# Mutating a nanobody against a charged helical surface

The chemical problem here is covering a mostly helical surface crowded with acidic and basic side chains. Burying a charge strips away its water, a cost that salt bridges or hydrogen bonds have to repay. The target is a putative bacterial pterin-4-alpha-carbinolamine dehydratase, and the binder is a nanobody.

Target sequence: MSKLSESEVAELLTALTDWELDPESGAIVRHLEFPTFADAIQFVNRVAQDADDHDHHPDIDIRYRRLKVALISHDVGGLTKRDSRMARLIDEQVRRSGM

Starting nanobody: QVQLQESGGGLVQAGGSLRLSCAASGSTSSIGDMGWYRQAPGKEREQVAGISLDGRTKYADSVKGRFTISRDNDTVYLQMNSLKPEDTAVYYCAAEDLFSPRPSDDLAYWGQGTQVTVSS

The predicted pose of the binder on its target:
Amino acid sequence: MSKLSESEVAELLTALTDWELDPESGAIVRHLEFPTFADAIQFVNRVAQDADDHDHHPDIDIRYRRLKVALISHDVGGLTKRDSRMARLIDEQVRRSGM
Amino acid sequence: QVQLQESGGGLVQAGGSLRLSCAASGSTSSIGDMGWYRQAPGKEREQVAGISLDGRTKYADSVKGRFTISRDNDTVYLQMNSLKPEDTAVYYCAAEDLFSPRPSDDLAYWGQGTQVTVSS
């Protein structure tokens, strides 16, 4: 799977408006907050299923009801189409959560 | 912005084999899942096979065990074995746009089609 160019990353971020590039890591990151801790964990479980189904897993940091979700393809040292796909799936899970 | 071009169609006797190819050009970084569709005279277009970006496949019941979809990046193939007269159709390659997802029956990019004719 090929690493996205700088112009391709810019296009990706234009399409994924709730995600931002972390310049230190090269990952794309989305911050989320849920009404309850249980809601946050339920969301994480839905994302986990999508991640296993596509064999591509985000880094997830859970602080009570706040999440930091990060995507990067470590094998190529940057972003790939797999990160774009997972970001879209995560956005869909956010939409399904009523947010 | 993405162009898809099918090749490999033609006339073959029943029981024979064909391999279809679909080459993509243009802004191929936006291509996600890809698939093969067919439309026989007087029938609605149907999905024959699909392949996800991560290589997972699905098939119509009518072709399972006889057809195999595969991909190499943004080039997709359909190996068609044990062909039957009812497989006669125009075969279309289609692809998802990762940035504007659409239902599988209304994908963003479509090829012009290649004729497959299976004689008895």

All structures are predictions, and every effect comes from comparing computed interfaces, with nothing measured. Nanobody numbering runs sequentially along the chain. Each design is made from, and compared with, the best one so far, called the template. Mutations are always in the nanobody.

## The three binding loops

The first design, L53Q in CDR2, is predicted to bind worse. It trades a hydrophobic side chain for a polar amide, but neither it nor the starting nanobody docks reliably in the model, so no contact can be blamed.

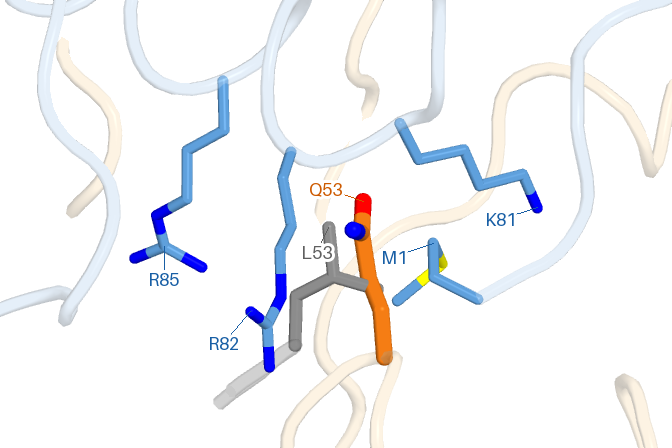
L53Q near target Met1, Lys81, Arg82 and Arg85, with the old side chain gray, the new one orange and target residues blue. Here and below, any dashes link polar atoms that lie close in one sampled model; the text goes by what most predictions agree on, which may be fewer bonds.

Combining T28Y and S29Y in CDR1 with D54Q in CDR2 is predicted to be neutral. Two aromatic rings come in and a negative charge goes, yet the placement stays uncertain. The starting sequence remains the template.

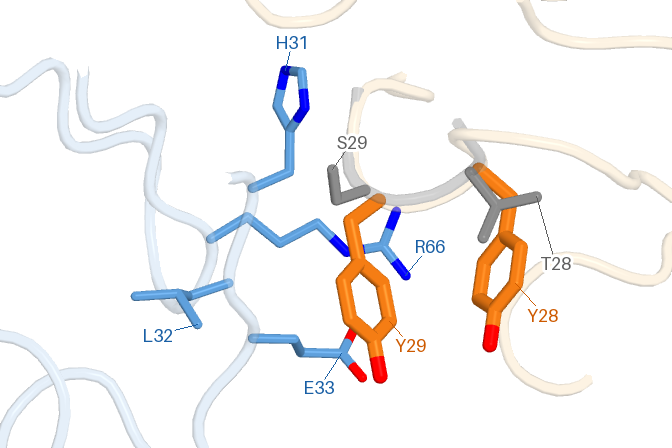
S29Y and T28Y, binders superimposed, with target His31, Leu32, Glu33 and Arg66.

I31T and G32K in CDR1, together with S100R in CDR3, underperform in silico. The set adds positive charge and removes a flexible glycine. With no dependable docking, the mutations cannot be judged separately.

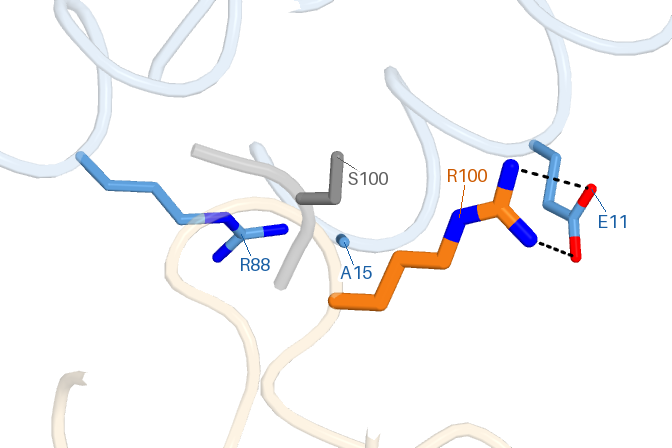
S100R, binders superimposed, with target Glu11, Ala15 and Arg88.

L53W in CDR2 plus E96W and L98E in CDR3 is predicted to be harmful. This design introduces bulky indoles and moves an acid along CDR3, but again yields no trustworthy contacts to explain the result.

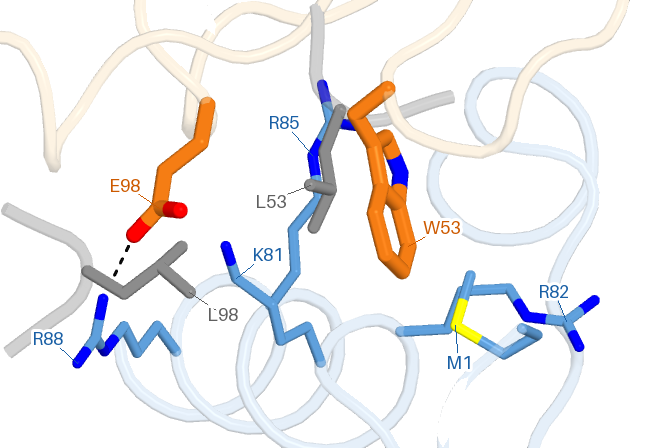
L53W and L98E with target Met1, Lys81, Arg82, Arg85 and Arg88.

## Small and acidic side chains in CDR1 and CDR3

S29D, which puts a carboxylate in CDR1, is predicted to be deleterious. The binding mode is unresolved with either residue, leaving the cause open.

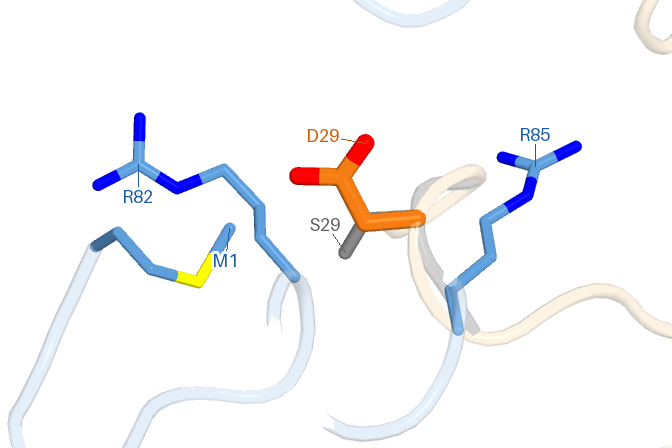
S29D, binders superimposed, with target Met1, Arg82 and Arg85.

With D33S, further along CDR1, the nanobody is predicted to bind worse. Serine keeps a small polar group but gives up the charge, and the model still cannot place the binder.

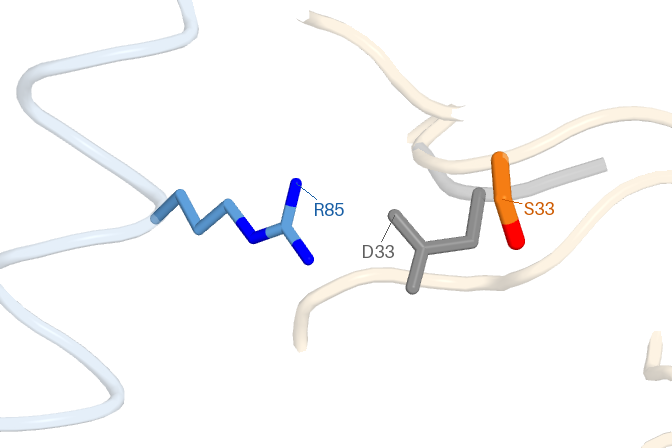
D33S with target Arg85.

D33T also underperforms in silico, and its docking is just as uncertain. Since both hydroxyl replacements fall short, I infer that the carboxylate of Asp33 is useful.

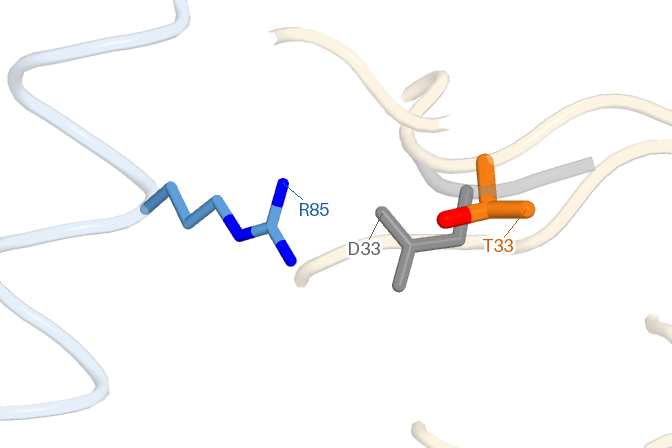
D33T with target Arg85.

In CDR3, E96D is predicted to be harmful. The charge is retained on a side chain one methylene shorter, so reach may matter, although no reliable structure backs that reading.

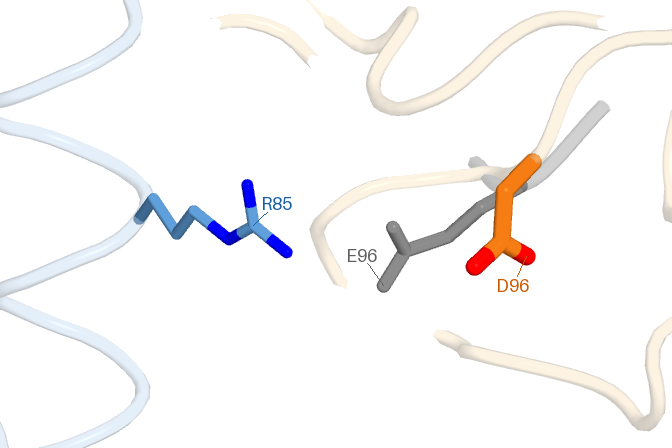
E96D with target Arg85.

S29G in CDR1 outperforms the starting sequence in silico and becomes the template. The nanobody now settles into a credible position, with Gly29 just grazing target Glu8 and Lys81. Such light contact explains little. Glycine may allow a backbone shape that is harder to reach with serine, aspartate or tyrosine.

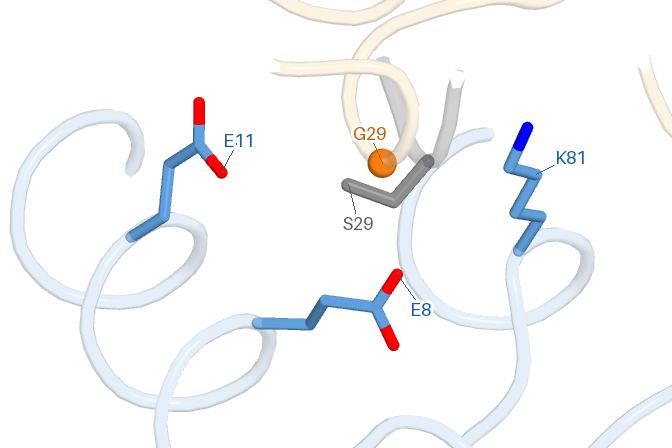
S29G with target Glu8, Glu11 and Lys81.

Next door, S30N is predicted to bind much worse. The template's Ser30 only brushes target Glu11, yet with asparagine the defined binding mode disappears. The larger side chain may disturb the loop or crowd its approach.

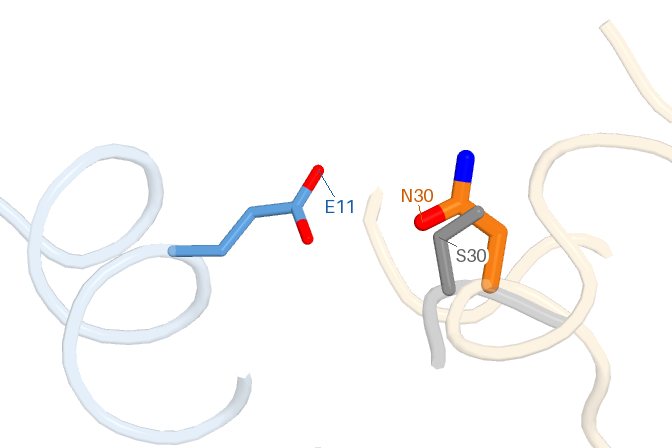
S30N with target Glu11.

## Around the target's arginines

D33P in CDR1, R56Q in CDR2 and E96I in CDR3 are together predicted to be strongly deleterious. In the template, Asp33 forms a salt bridge with target Arg85, Glu96 pairs with target Arg85 and Arg88, and Arg56 hydrogen-bonds to the backbone of target Asp53. The mutant no longer docks convincingly. Losing both acids beside the arginines is a plausible cause, consistent with the earlier single mutations, but each mutation's share is unknown.

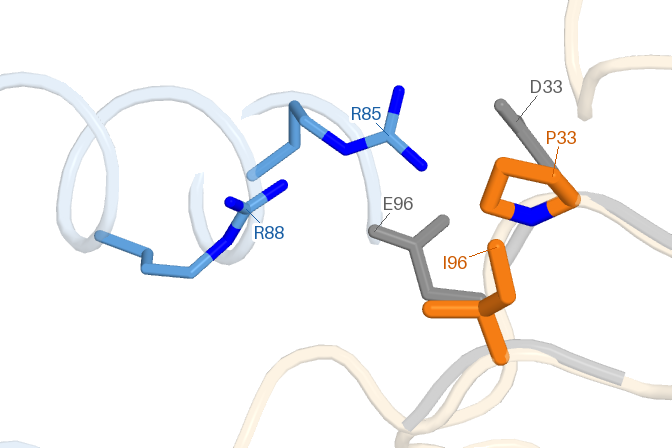
E96I and D33P, mutant overlaid on the template's pose, with target Arg85 and Arg88.

P103V in CDR3 is predicted to bind much better and is carried forward. Pro103 has no lasting contact with the target, whereas Val103 rests against target Arg88 and Glu92 and makes a backbone hydrogen bond to Glu92. Proline lacks an amide hydrogen and restricts the backbone, so valine probably frees the loop to fit while covering the aliphatic parts of those charged side chains.

The rest of the interface shifts too. Binder Ser27 gains a hydrogen bond to target Glu11, and the Gly29 backbone gains one to target Glu8, while framework Arg71 comes close to the like charge of target Lys81. Binder Arg56 loses its bond to target Asp53, the Leu98 backbone loses its bond to target Arg88, and Phe99 leaves target Ala15.

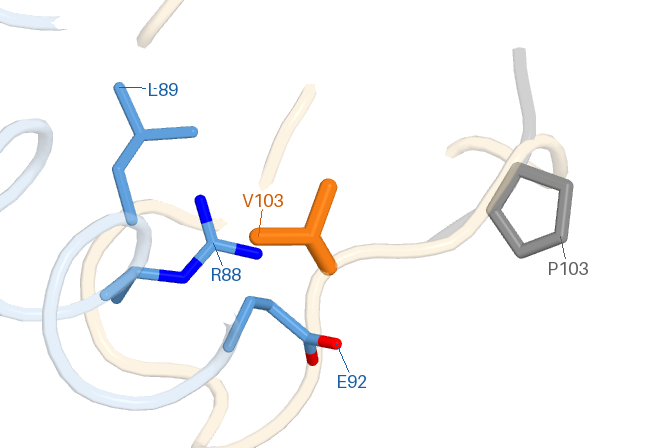
P103V, binders superimposed, with target Arg88, Leu89 and Glu92.

## The CDR1 and CDR2 side of the interface

S30R in CDR1 underperforms the new template in silico by a wide margin. Ser30 has no persistent partner here, but with arginine the model loses track of where the nanobody sits. Both larger residues tried at this position fare badly, which suggests that small size matters more than a possible charge pair with target Glu11.

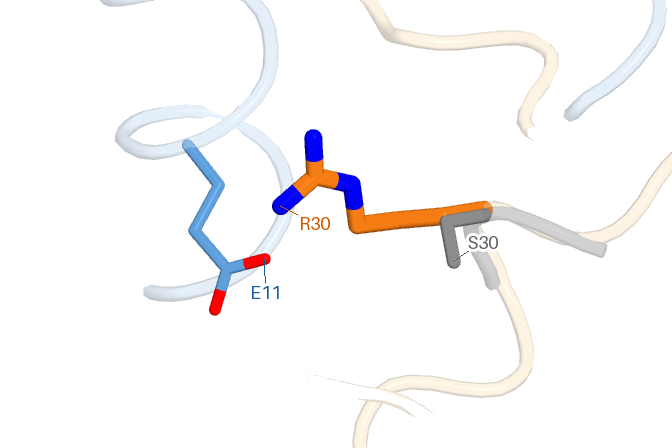
S30R, mutant overlaid on the template's pose, with target Glu11.

I31V in CDR1, with S52D and L53I in CDR2, is predicted to be beneficial, and all three enter the template. Val31 keeps the backbone hydrogen bond that Ile31 makes to target Lys81. Asp52 lightly touches target Arg85, where Ser52 has no steady partner. Leu53 lies against target Lys81 and Arg85, and Ile53 extends that contact to Met1 and Arg82.

Elsewhere, binder Arg56 regains the backbone of target Asp53, and the Leu98 backbone bonds to target Ser84. Broader packing and an acid near an arginine both make chemical sense, but neither can be credited alone.

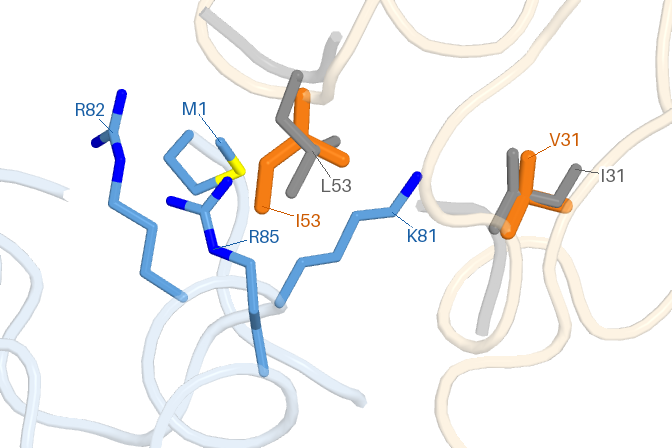
L53I and I31V with target Met1, Lys81, Arg82 and Arg85.

S27Y in CDR1 is predicted to be harmful. Ser27 hydrogen-bonds to target Glu11, while the tyrosine merely leans on it, and the bond from binder Leu98 to target Ser84 is lost too. A short hydroxyl side chain seems to serve this carboxylate better than a ring does.

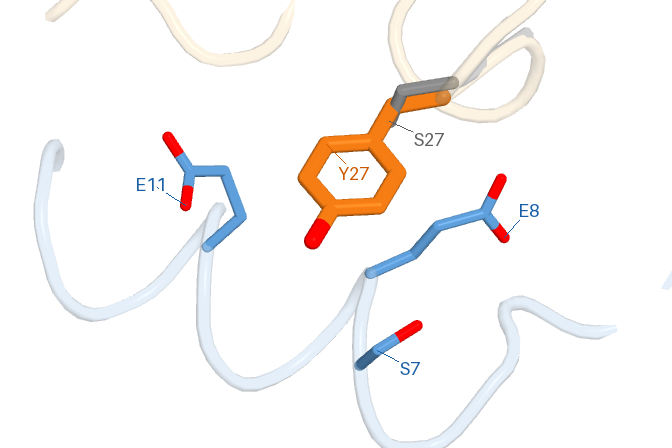
S27Y with target Ser7, Glu8 and Glu11.

Shortening the CDR2 side chain with I53V gives a design predicted to bind worse. Valine keeps contact with target Met1 but lets go of Lys81, Arg82 and Arg85, and the Leu98 bond to target Ser84 also drops out. Isoleucine's extra carbon apparently reaches the hydrocarbon stems of the basic residues. This supports isoleucine over valine, without settling how it compares with leucine.

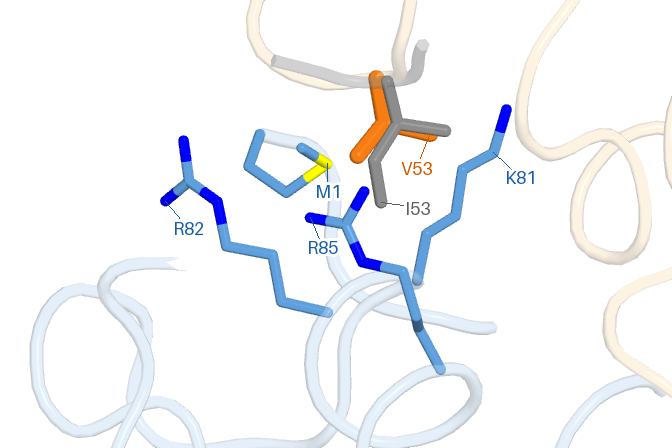
I53V with target Met1, Lys81, Arg82 and Arg85.

## CDR3 against the N-terminal helix

F99I is predicted to be highly deleterious. Phe99 nestles among target Leu4, Glu8, Glu11 and Leu12, whereas isoleucine contacts only Leu12 and Ala15. Backbone hydrogen bonds vanish from binder Gly29 to target Glu8, Leu98 to Ser84, and Pro101 to Arg95.

Binder Asp33 gains a salt bridge to target Arg85, and binder Arg102 presses against target Arg88 despite their like charges, but the new contacts do not compensate. The broad, flat ring probably anchors the surrounding loops in a way that a smaller, branched side chain cannot.

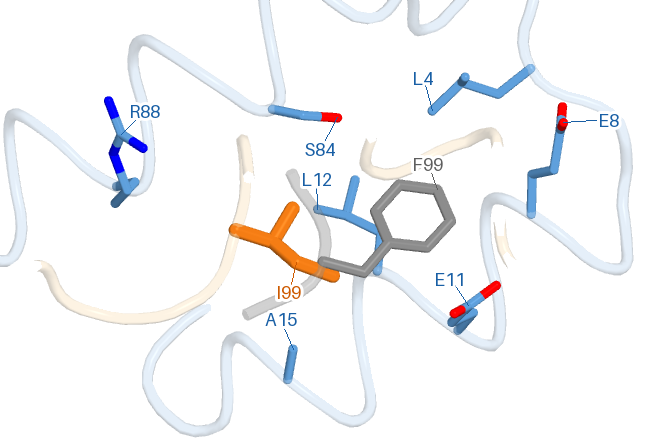
F99I with target Leu4, Glu8, Glu11, Leu12, Ala15, Ser84 and Arg88.

## The whole interface

The best design carries S29G, I31V, S52D, L53I and P103V. It is predicted to bind much better than the starting nanobody, and its interface is modelled with confidence.

Final nanobody: QVQLQESGGGLVQAGGSLRLSCAASGSTGSVGDMGWYRQAPGKEREQVAGIDIDGRTKYADSVKGRFTISRDNDTVYLQMNSLKPEDTAVYYCAAEDLFSPRVSDDLAYWGQGTQVTVSS

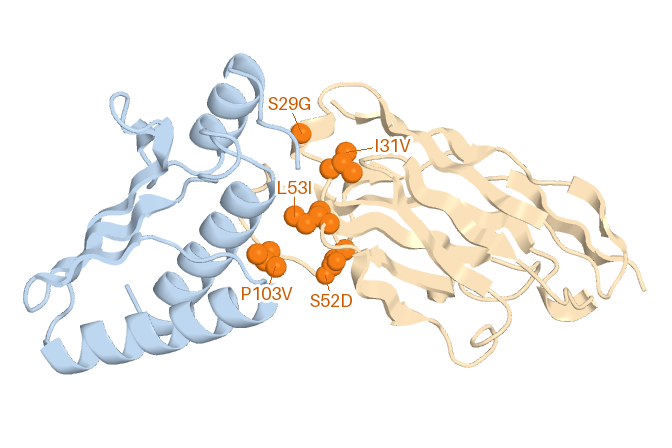
The final complex, target pale blue and nanobody pale orange, with side chains that differ from the start as orange spheres.

On this target, the predictions favor hydrophobic side chains placed among the charges. That means an aromatic Phe99 against target Leu4, Glu8, Glu11 and Leu12, and Ile53 across target Met1, Lys81, Arg82 and Arg85. Valine is preferred to proline at binder position 103, beside target Arg88 and Glu92.

Complementary charges surround this packing. Binder Asp54 pairs with target Arg82 and Arg85, framework Asp74 with Lys81, Glu96 with Arg88, and Arg102 with Glu92. Of these binder residues, only Glu96 is probed by a single mutation, which favors the longer acid. Asp33 also looks worth keeping, although it makes no salt bridge in the final model.

Backbone hydrogen bonds complete the fit, from CDR1 to target Glu8 and Lys81 and from CDR3 to target Ser84, Arg88, Glu92 and Arg95. In CDR1 the predictions favor small residues: Ser27 for its bond to target Glu11, glycine at 29 and serine at 30. They argue against enlarging positions 27 or 30, shrinking Ile53 or Phe99, and removing the acids that face the target's arginines.